# Side-chain edits in a minibinder against an ABM domain

The target was an ABM domain-containing protein from Actinomycetota, possibly represented here by a single domain.

Target sequence: MHAVVFQVDLKEGQEEKQVREELDQLIGFVETLPGFVRGTWVNDGRRGLSLVFFESEEAARNVAAGASMPPDSTVTLRSVDVYEVWGEAPR

The starting design was a 90-residue minibinder: MELLDSRTTSFEKDGETYILFLYVYKDDDGKYYLIIYRKDEDGNVKKAAVFEFDTLKTALIIQRWLSYFPQAFADELLDFKSPRKVKLNN

The two are predicted to dock like this:
Amino acid sequence: MHAVVFQVDLKEGQEEKQVREELDQLIGFVETLPGFVRGTWVNDGRRGLSLVFFESEEAARNVAAGASMPPDSTVTLRSVDVYEVWGEAPR
Amino acid sequence: MELLDSRTTSFEKDGETYILFLYVYKDDDGKYYLIIYRKDEDGNVKKAAVFEFDTLKTALIIQRWLSYFPQAFADELLDFKSPRKVKLNN
């Protein structure tokens, strides 16, 4: 199991409602990705971080490869990184 | 079928670039589809995916985000087998 970690910054002038609406659409899309297991999206009102879990390293690296955000997105993509899952709780 | 929207994107696999055409359709029964065609560097066009939806909103969401994350589907787009139904929000 591998995780893709996305880090984003909220663009200036974006209302929370718009950011949350875009996030809901993105979550729906992510649920359709090959090898998707689960995801967690967190935000402190300025920066967002997500952990998206996949069955395999290949599935995770396919998601991370060439990932981009729409130019009109409410966020700026800062980084995308792939990690092997070494543990989690609850099981 | 009535074409409602189209997008174009690309991805690379094994040193070859594929152009993707993403079309959203509505059929006569009120069902919605995202049909994806891939064009290889030799100009050959093949059907690469068919997604079926109950709502236009879901079809457009998948189409938009897939156009920015095409690599995530690369293996499926090169080995299309059968249509799949997509339903969001459980």

The site comprised a target helix bearing Glu22, Gln25, Leu26, Gly28, Phe29 and Thr32, the following Leu33 and Pro34, and Phe6 on a strand. It extended to Glu58, Asn62 and Val63 on another helix and to the loop from Ala65 onward.

No laboratory measurements were made; every structure and effect was computed. Each mutant was built on and compared with the template, meaning the best design up to that point. Edits were discarded unless noted.

## The first helix and adjoining loop

Gln71→Gly removed a binder loop side chain that lay against target Asn62 and Ala65. The result was a predicted gain, and this mutant became the template. Gly71 only grazed the target, but binder Lys13 now hydrogen-bonded to Asn62, while binder Phe69 reached target Leu26 and Ala72 shifted from target Val63 to Leu33. Some hydrogen bonds to the target were lost. Glycine's small size and flexibility may have let the loop settle more favorably.

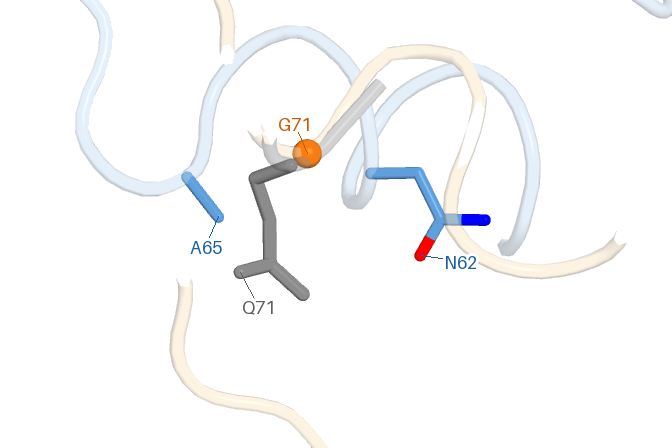
Gln71→Gly beside target Asn62 and Ala65, with the old side chain gray, the new one orange and target residues blue. The close-ups each come from a single predicted structure, whose polar contacts are dashed; the text follows the consensus of the predictions, so the two can differ.

Trp65→Ile was combined with Pro70→Gln. The tryptophan had rested on target Glu22, Leu26, Phe29, Met69 and Pro70, whereas the binder's own Pro70 just brushed target Gly66. This mutant was far less likely to bind, by the model. No reliable placement emerged. Isoleucine probably could not cover the indole's broad footprint, but losing the rigid proline may also have mattered.

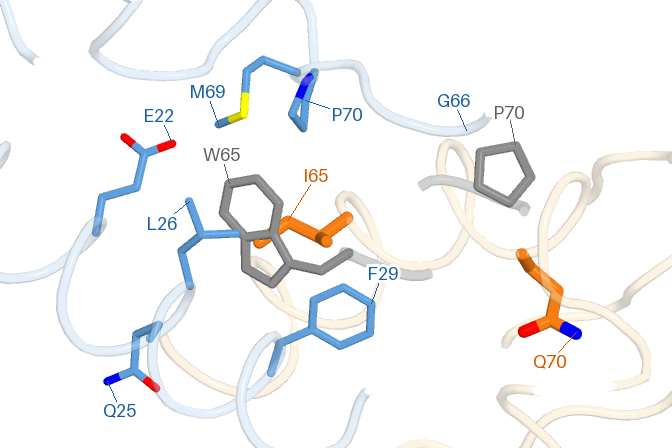
Trp65→Ile and Pro70→Gln, with target residues including Leu26, Phe29, Gly66 and Met69.

Tyr68→Phe took the hydroxyl from a residue that lay along target Ser68, Met69, Pro70 and Pro71 and made a backbone hydrogen bond with Ser68. Predicted binding was essentially unchanged. Phenylalanine kept all these contacts, suggesting that the ring and backbone did the work.

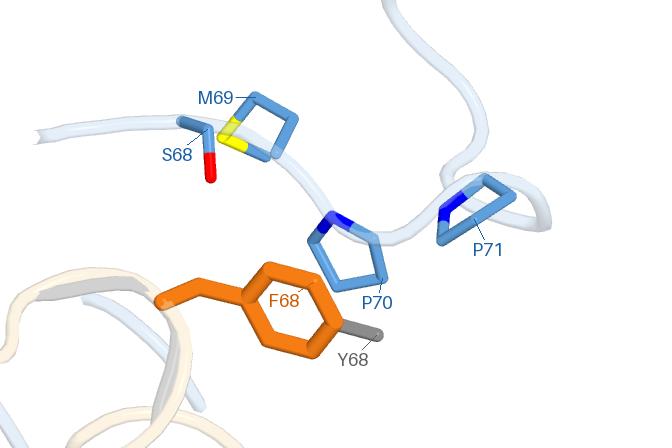
Tyr68→Phe alongside target Ser68, Met69, Pro70 and Pro71.

## The surface around target Phe29

Leu66→Phe placed an aromatic ring where leucine had leaned on target Phe29. The mutant ranked lower. Phe66 scarcely reached Phe29, and new contacts from binder Ala72 and Glu76 did not compensate. The rigid ring presumably fitted this space less well.

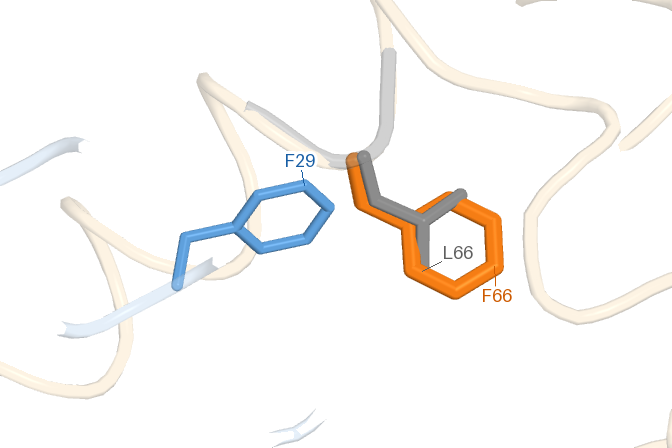
Leu66→Phe next to target Phe29.

Leu66→Trp put a still larger ring at the same contact with Phe29. It was expected to reduce affinity. Trp66 touched target Phe29 and Leu33, but binder Phe73 lost Phe29, Ala72 lost Leu33, and Lys13 lost its hydrogen bond to Asn62. The indole may have crowded its neighbors.

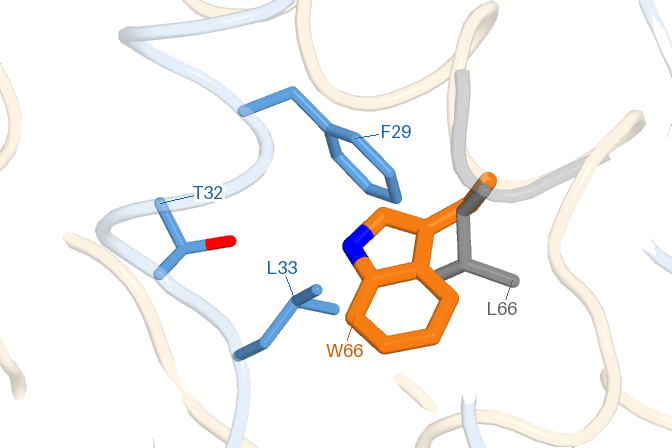
Leu66→Trp near target Phe29, Thr32 and Leu33.

Leu66→Met and Phe73→Met together altered the leucine on target Phe29 and a ring spanning Phe29, Thr32, Leu33 and Pro34. The pair ranked about level with the template. Met66 retained Phe29, and Met73 kept its other partners while releasing Phe29. Flexible, nonpolar methionine apparently served adequately at both positions.

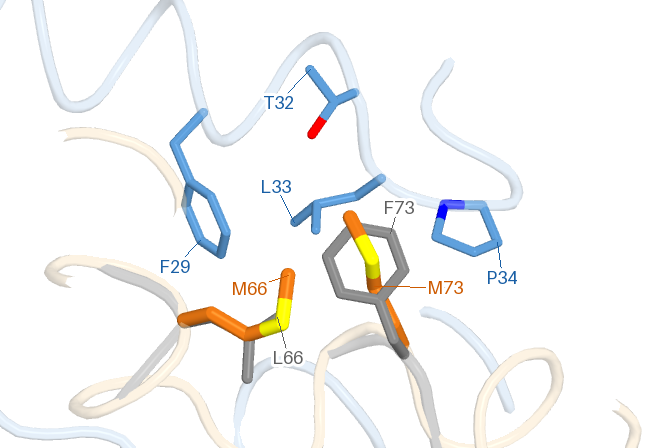
Leu66→Met and Phe73→Met with target Phe29, Thr32, Leu33 and Pro34.

Leu66→His introduced a small polar ring in place of the leucine touching Phe29. Predicted binding hardly moved. His66 stayed against Phe29 and hydrogen-bonded to target Thr32, although binder Phe69, Ala72 and Phe73 each gave up some nonpolar packing. Its compactness and hydrogen bond may explain why it was tolerated when larger rings were not.

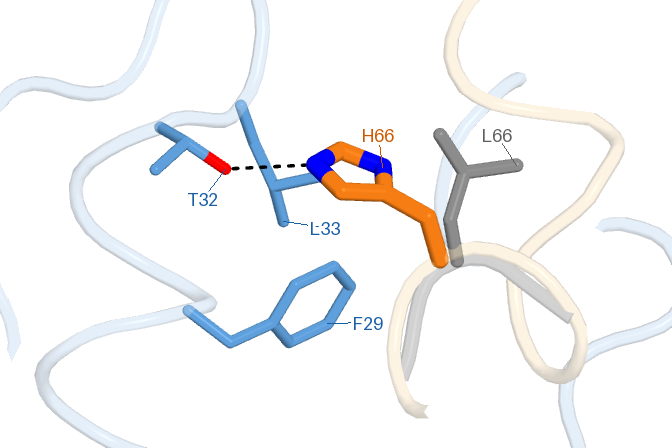
Leu66→His near target Phe29, Thr32 and Leu33.

## The flank at target Gln25 and Pro70

Ile61→Tyr enlarged a first-helix residue that sat against target Gln25. This brought a predicted loss. Tyrosine still touched Gln25 and found no new partner, so the contacts did not account for the decline.

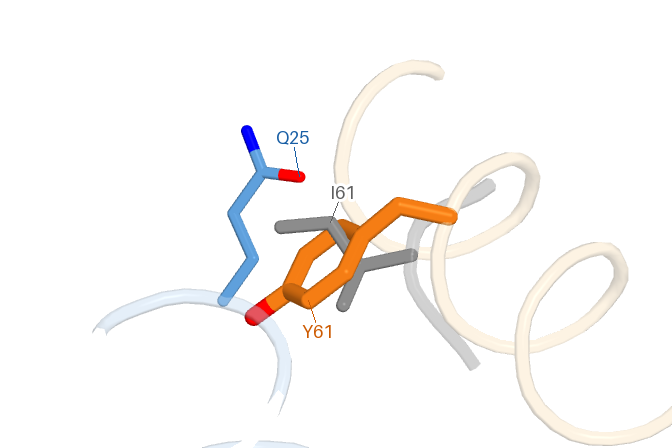
Ile61→Tyr beside target Gln25.

Arg64→Tyr was paired with Phe73→Ser. The arginine had lain on target Pro70 and formed a salt bridge with target Asp72; the phenylalanine had covered the patch from Phe29 to Pro34. The mutant was less likely to bind, by the model. Tyr64 retained Pro70 and hydrogen-bonded to Asp72, whereas Ser73 made no lasting contact. Uncovering the nonpolar patch was a plausible cause, though the effects could not be separated.

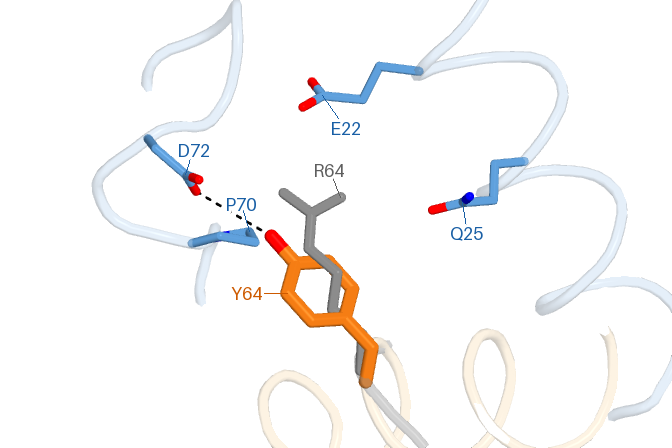
Arg64→Tyr with target Glu22, Gln25, Pro70 and Asp72.

Ile61→Leu and Arg64→Lys were conservative edits to the residue on target Gln25 and to the one engaging target Pro70 and Asp72. Predicted binding was improved, and both were carried into the new template. Leu61 reached Phe29 as well as Gln25, while Lys64 stayed on Pro70 without the salt bridge. Leucine's added packing and greater helix propensity may have helped, but neither edit was tested alone.

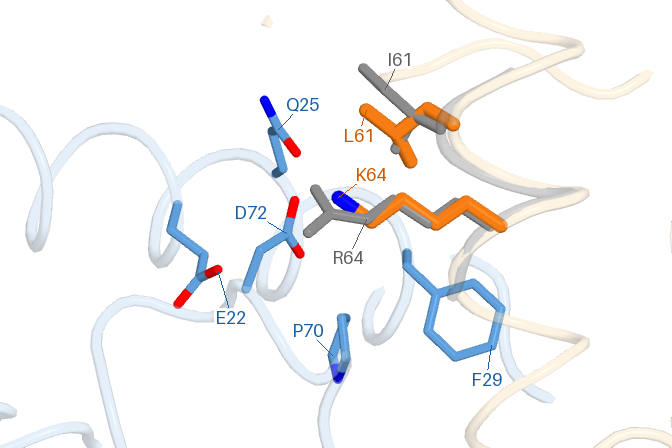
Ile61→Leu and Arg64→Lys with target Glu22, Gln25, Phe29, Pro70 and Asp72.

## The tail, loop and interface margins

Leu88→Ile moved the branch point of a tail side chain that rested on target Gly28. The mutant ranked below the template. Ile88 met target Thr32 instead. Glycine leaves a shallow opening on a helix, which leucine may have filled better than its β-branched isomer.

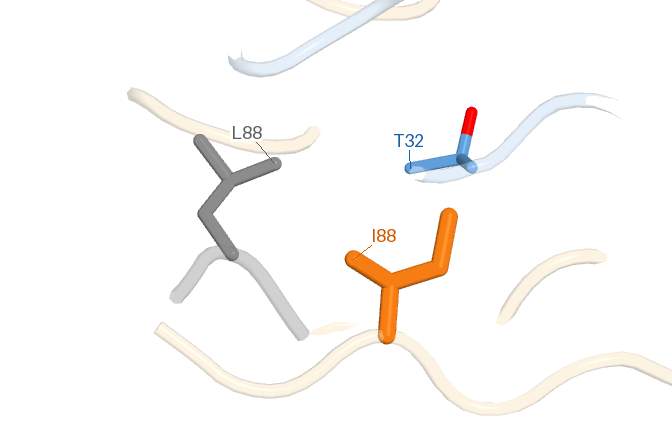
Leu88→Ile near target Thr32, with the old binder superimposed on the new pose.

Phe69→Val came with Ala72→Leu. The loop phenylalanine had nestled among target Phe6, Leu26, Phe29 and Ala67, and the alanine had touched Leu33. A large predicted loss followed. Val69 reached only Phe29, and Leu72 lay against target Asn62 and Val63. Binder Lys13 lost both its salt bridge to target Glu58 and its hydrogen bond to Asn62, and Leu61 left Phe29. Valine probably underfilled the nonpolar pocket, although the bulkier residue 72 could also have displaced the binder.

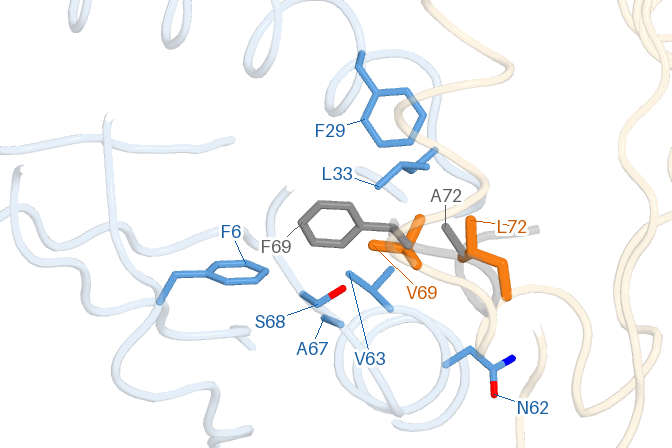
Phe69→Val and Ala72→Leu, with target residues including Phe6, Phe29, Leu33, Asn62, Val63 and Ala67.

Lys64→Leu and Asp75→Met replaced the lysine on target Pro70 and an aspartate close to the similarly charged target Glu58. Predicted binding was reduced. Met75 settled against Glu58, but Leu64 had no persistent partner. Any relief of charge repulsion may have been outweighed by losing the long side chain that reached Pro70.

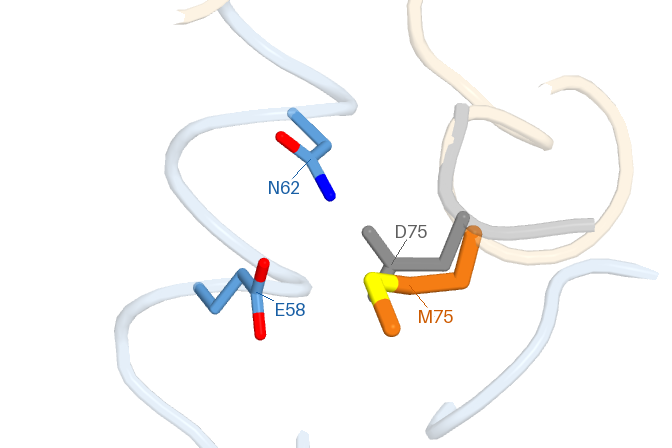
Asp75→Met beside target Glu58 and Asn62.

Ala74→Gly and Leu88→Glu changed a second-helix residue that skimmed target Asn62 and the tail leucine on Gly28. Together they were expected to lower affinity. Gly74 remained marginal, Glu88 made no stable contact, and binder Lys13 again disengaged from Glu58 and Asn62. A carboxylate was probably ill suited to covering Gly28, and glycine may also have loosened the helix.

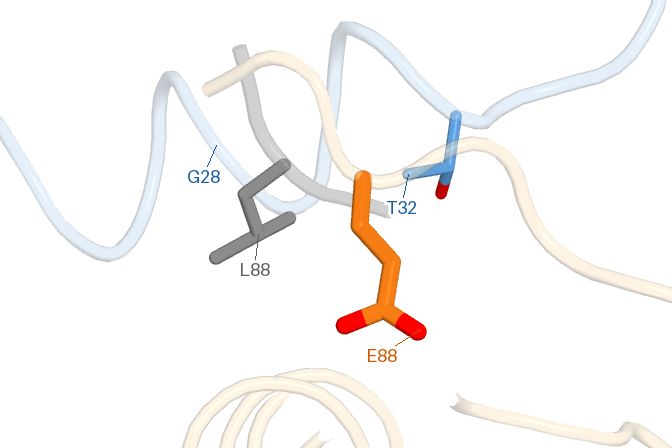
Leu88→Glu near target Gly28 and Thr32.

Leu61→Tyr was joined by Tyr68→Lys. The leucine had bridged target Gln25 and Phe29, and the tyrosine had lined the target loop from Ser68 to Pro71. The mutant ranked far lower. The model could not place it with confidence. Tyrosine at 61 had already been unfavorable alone, and lysine at 68 removed a flat surface well suited to proline rings, so both may have contributed.

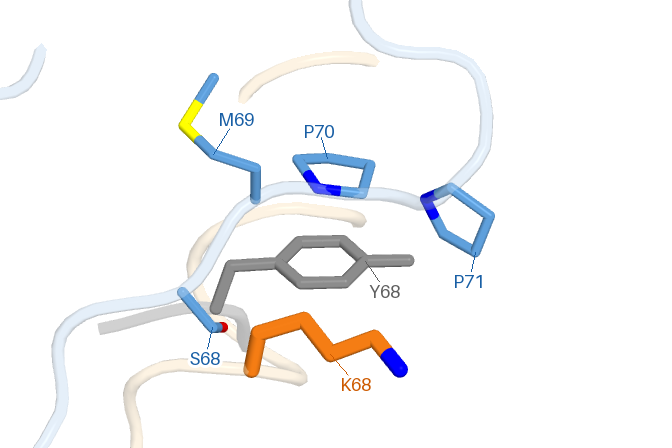
Tyr68→Lys with target Ser68, Met69, Pro70 and Pro71.

Pro70→Met altered the binder's loop proline, which only lightly touched target Ala65 and Gly66. Predicted binding fell sharply. Met70 held no steady contact, binder Ala72 moved from target Leu33 to Val63, and Lys13 lost Glu58 and Asn62. Proline's value probably lay in constraining the backbone next to Phe69. Its removal might therefore also explain much of the earlier loss with Trp65→Ile and Pro70→Gln.

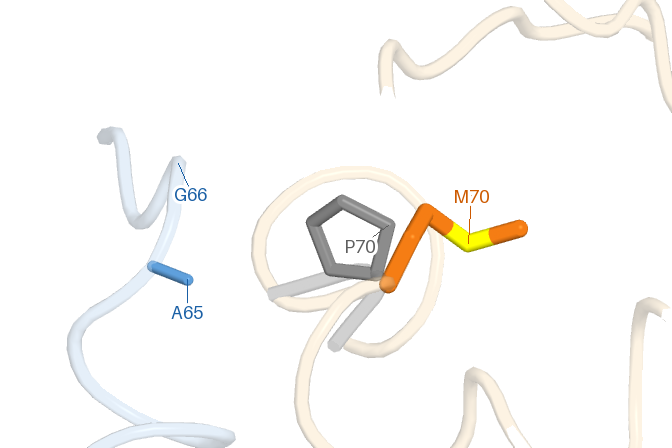
Binder Pro70→Met near target Ala65 and Gly66.

Phe69→Tyr and Asn89→Ser added a hydroxyl to the ring among target Phe6, Leu26, Phe29 and Ala67 and shortened a tail residue that grazed target Glu31. The mutant was less likely to bind, by the model. Tyr69 kept the same partners, while Ser89 had no consistent contact. Burying a hydroxyl in a nonpolar pocket may have been costly, but the contacts left the cause unresolved.

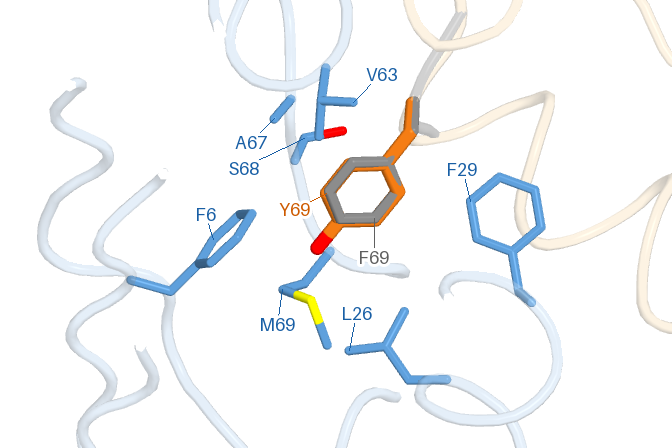
Phe69→Tyr, with target residues including Phe6, Leu26, Phe29 and Ala67.

## The resulting interface

The best design carried Gln71→Gly, Ile61→Leu and Arg64→Lys. It ranked far above the starting design, and its interface was predicted with confidence.

Final sequence: MELLDSRTTSFEKDGETYILFLYVYKDDDGKYYLIIYRKDEDGNVKKAAVFEFDTLKTALLIQKWLSYFPGAFADELLDFKSPRKVKLNN

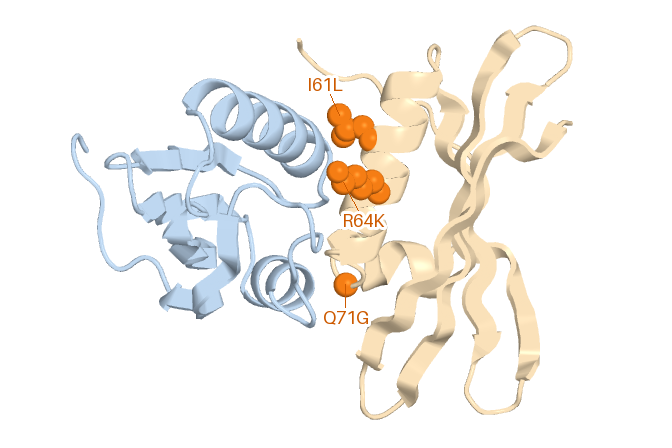
The final complex, with the target pale blue, the binder pale orange and side chains that differ from the start as orange spheres.

The predictions favored a nonpolar core around target Phe29. Binder Trp65 and Phe69 made the broadest contacts, and replacing either was unfavorable, though always alongside another edit. Ile62 and a moderately sized residue at 66 flanked them. Position 68 suited an aromatic ring against the target's prolines, with or without a hydroxyl, and position 73 suited phenylalanine or methionine over target Leu33 and Pro34.

In the loop, the model preferred proline at 70 and glycine at 71, probably for backbone shape. At the margins it favored Leu61 together with Lys64, and Leu88 over target Gly28, with binder Lys13 engaging target Glu58 and Asn62.

The predictions argued against phenylalanine or tryptophan at 66, tyrosine at 61, isoleucine at 88 and, most strongly, replacing the binder's Pro70. Paired edits also cautioned against small or more polar residues at 69 and 73, and against charge at 68 or 88.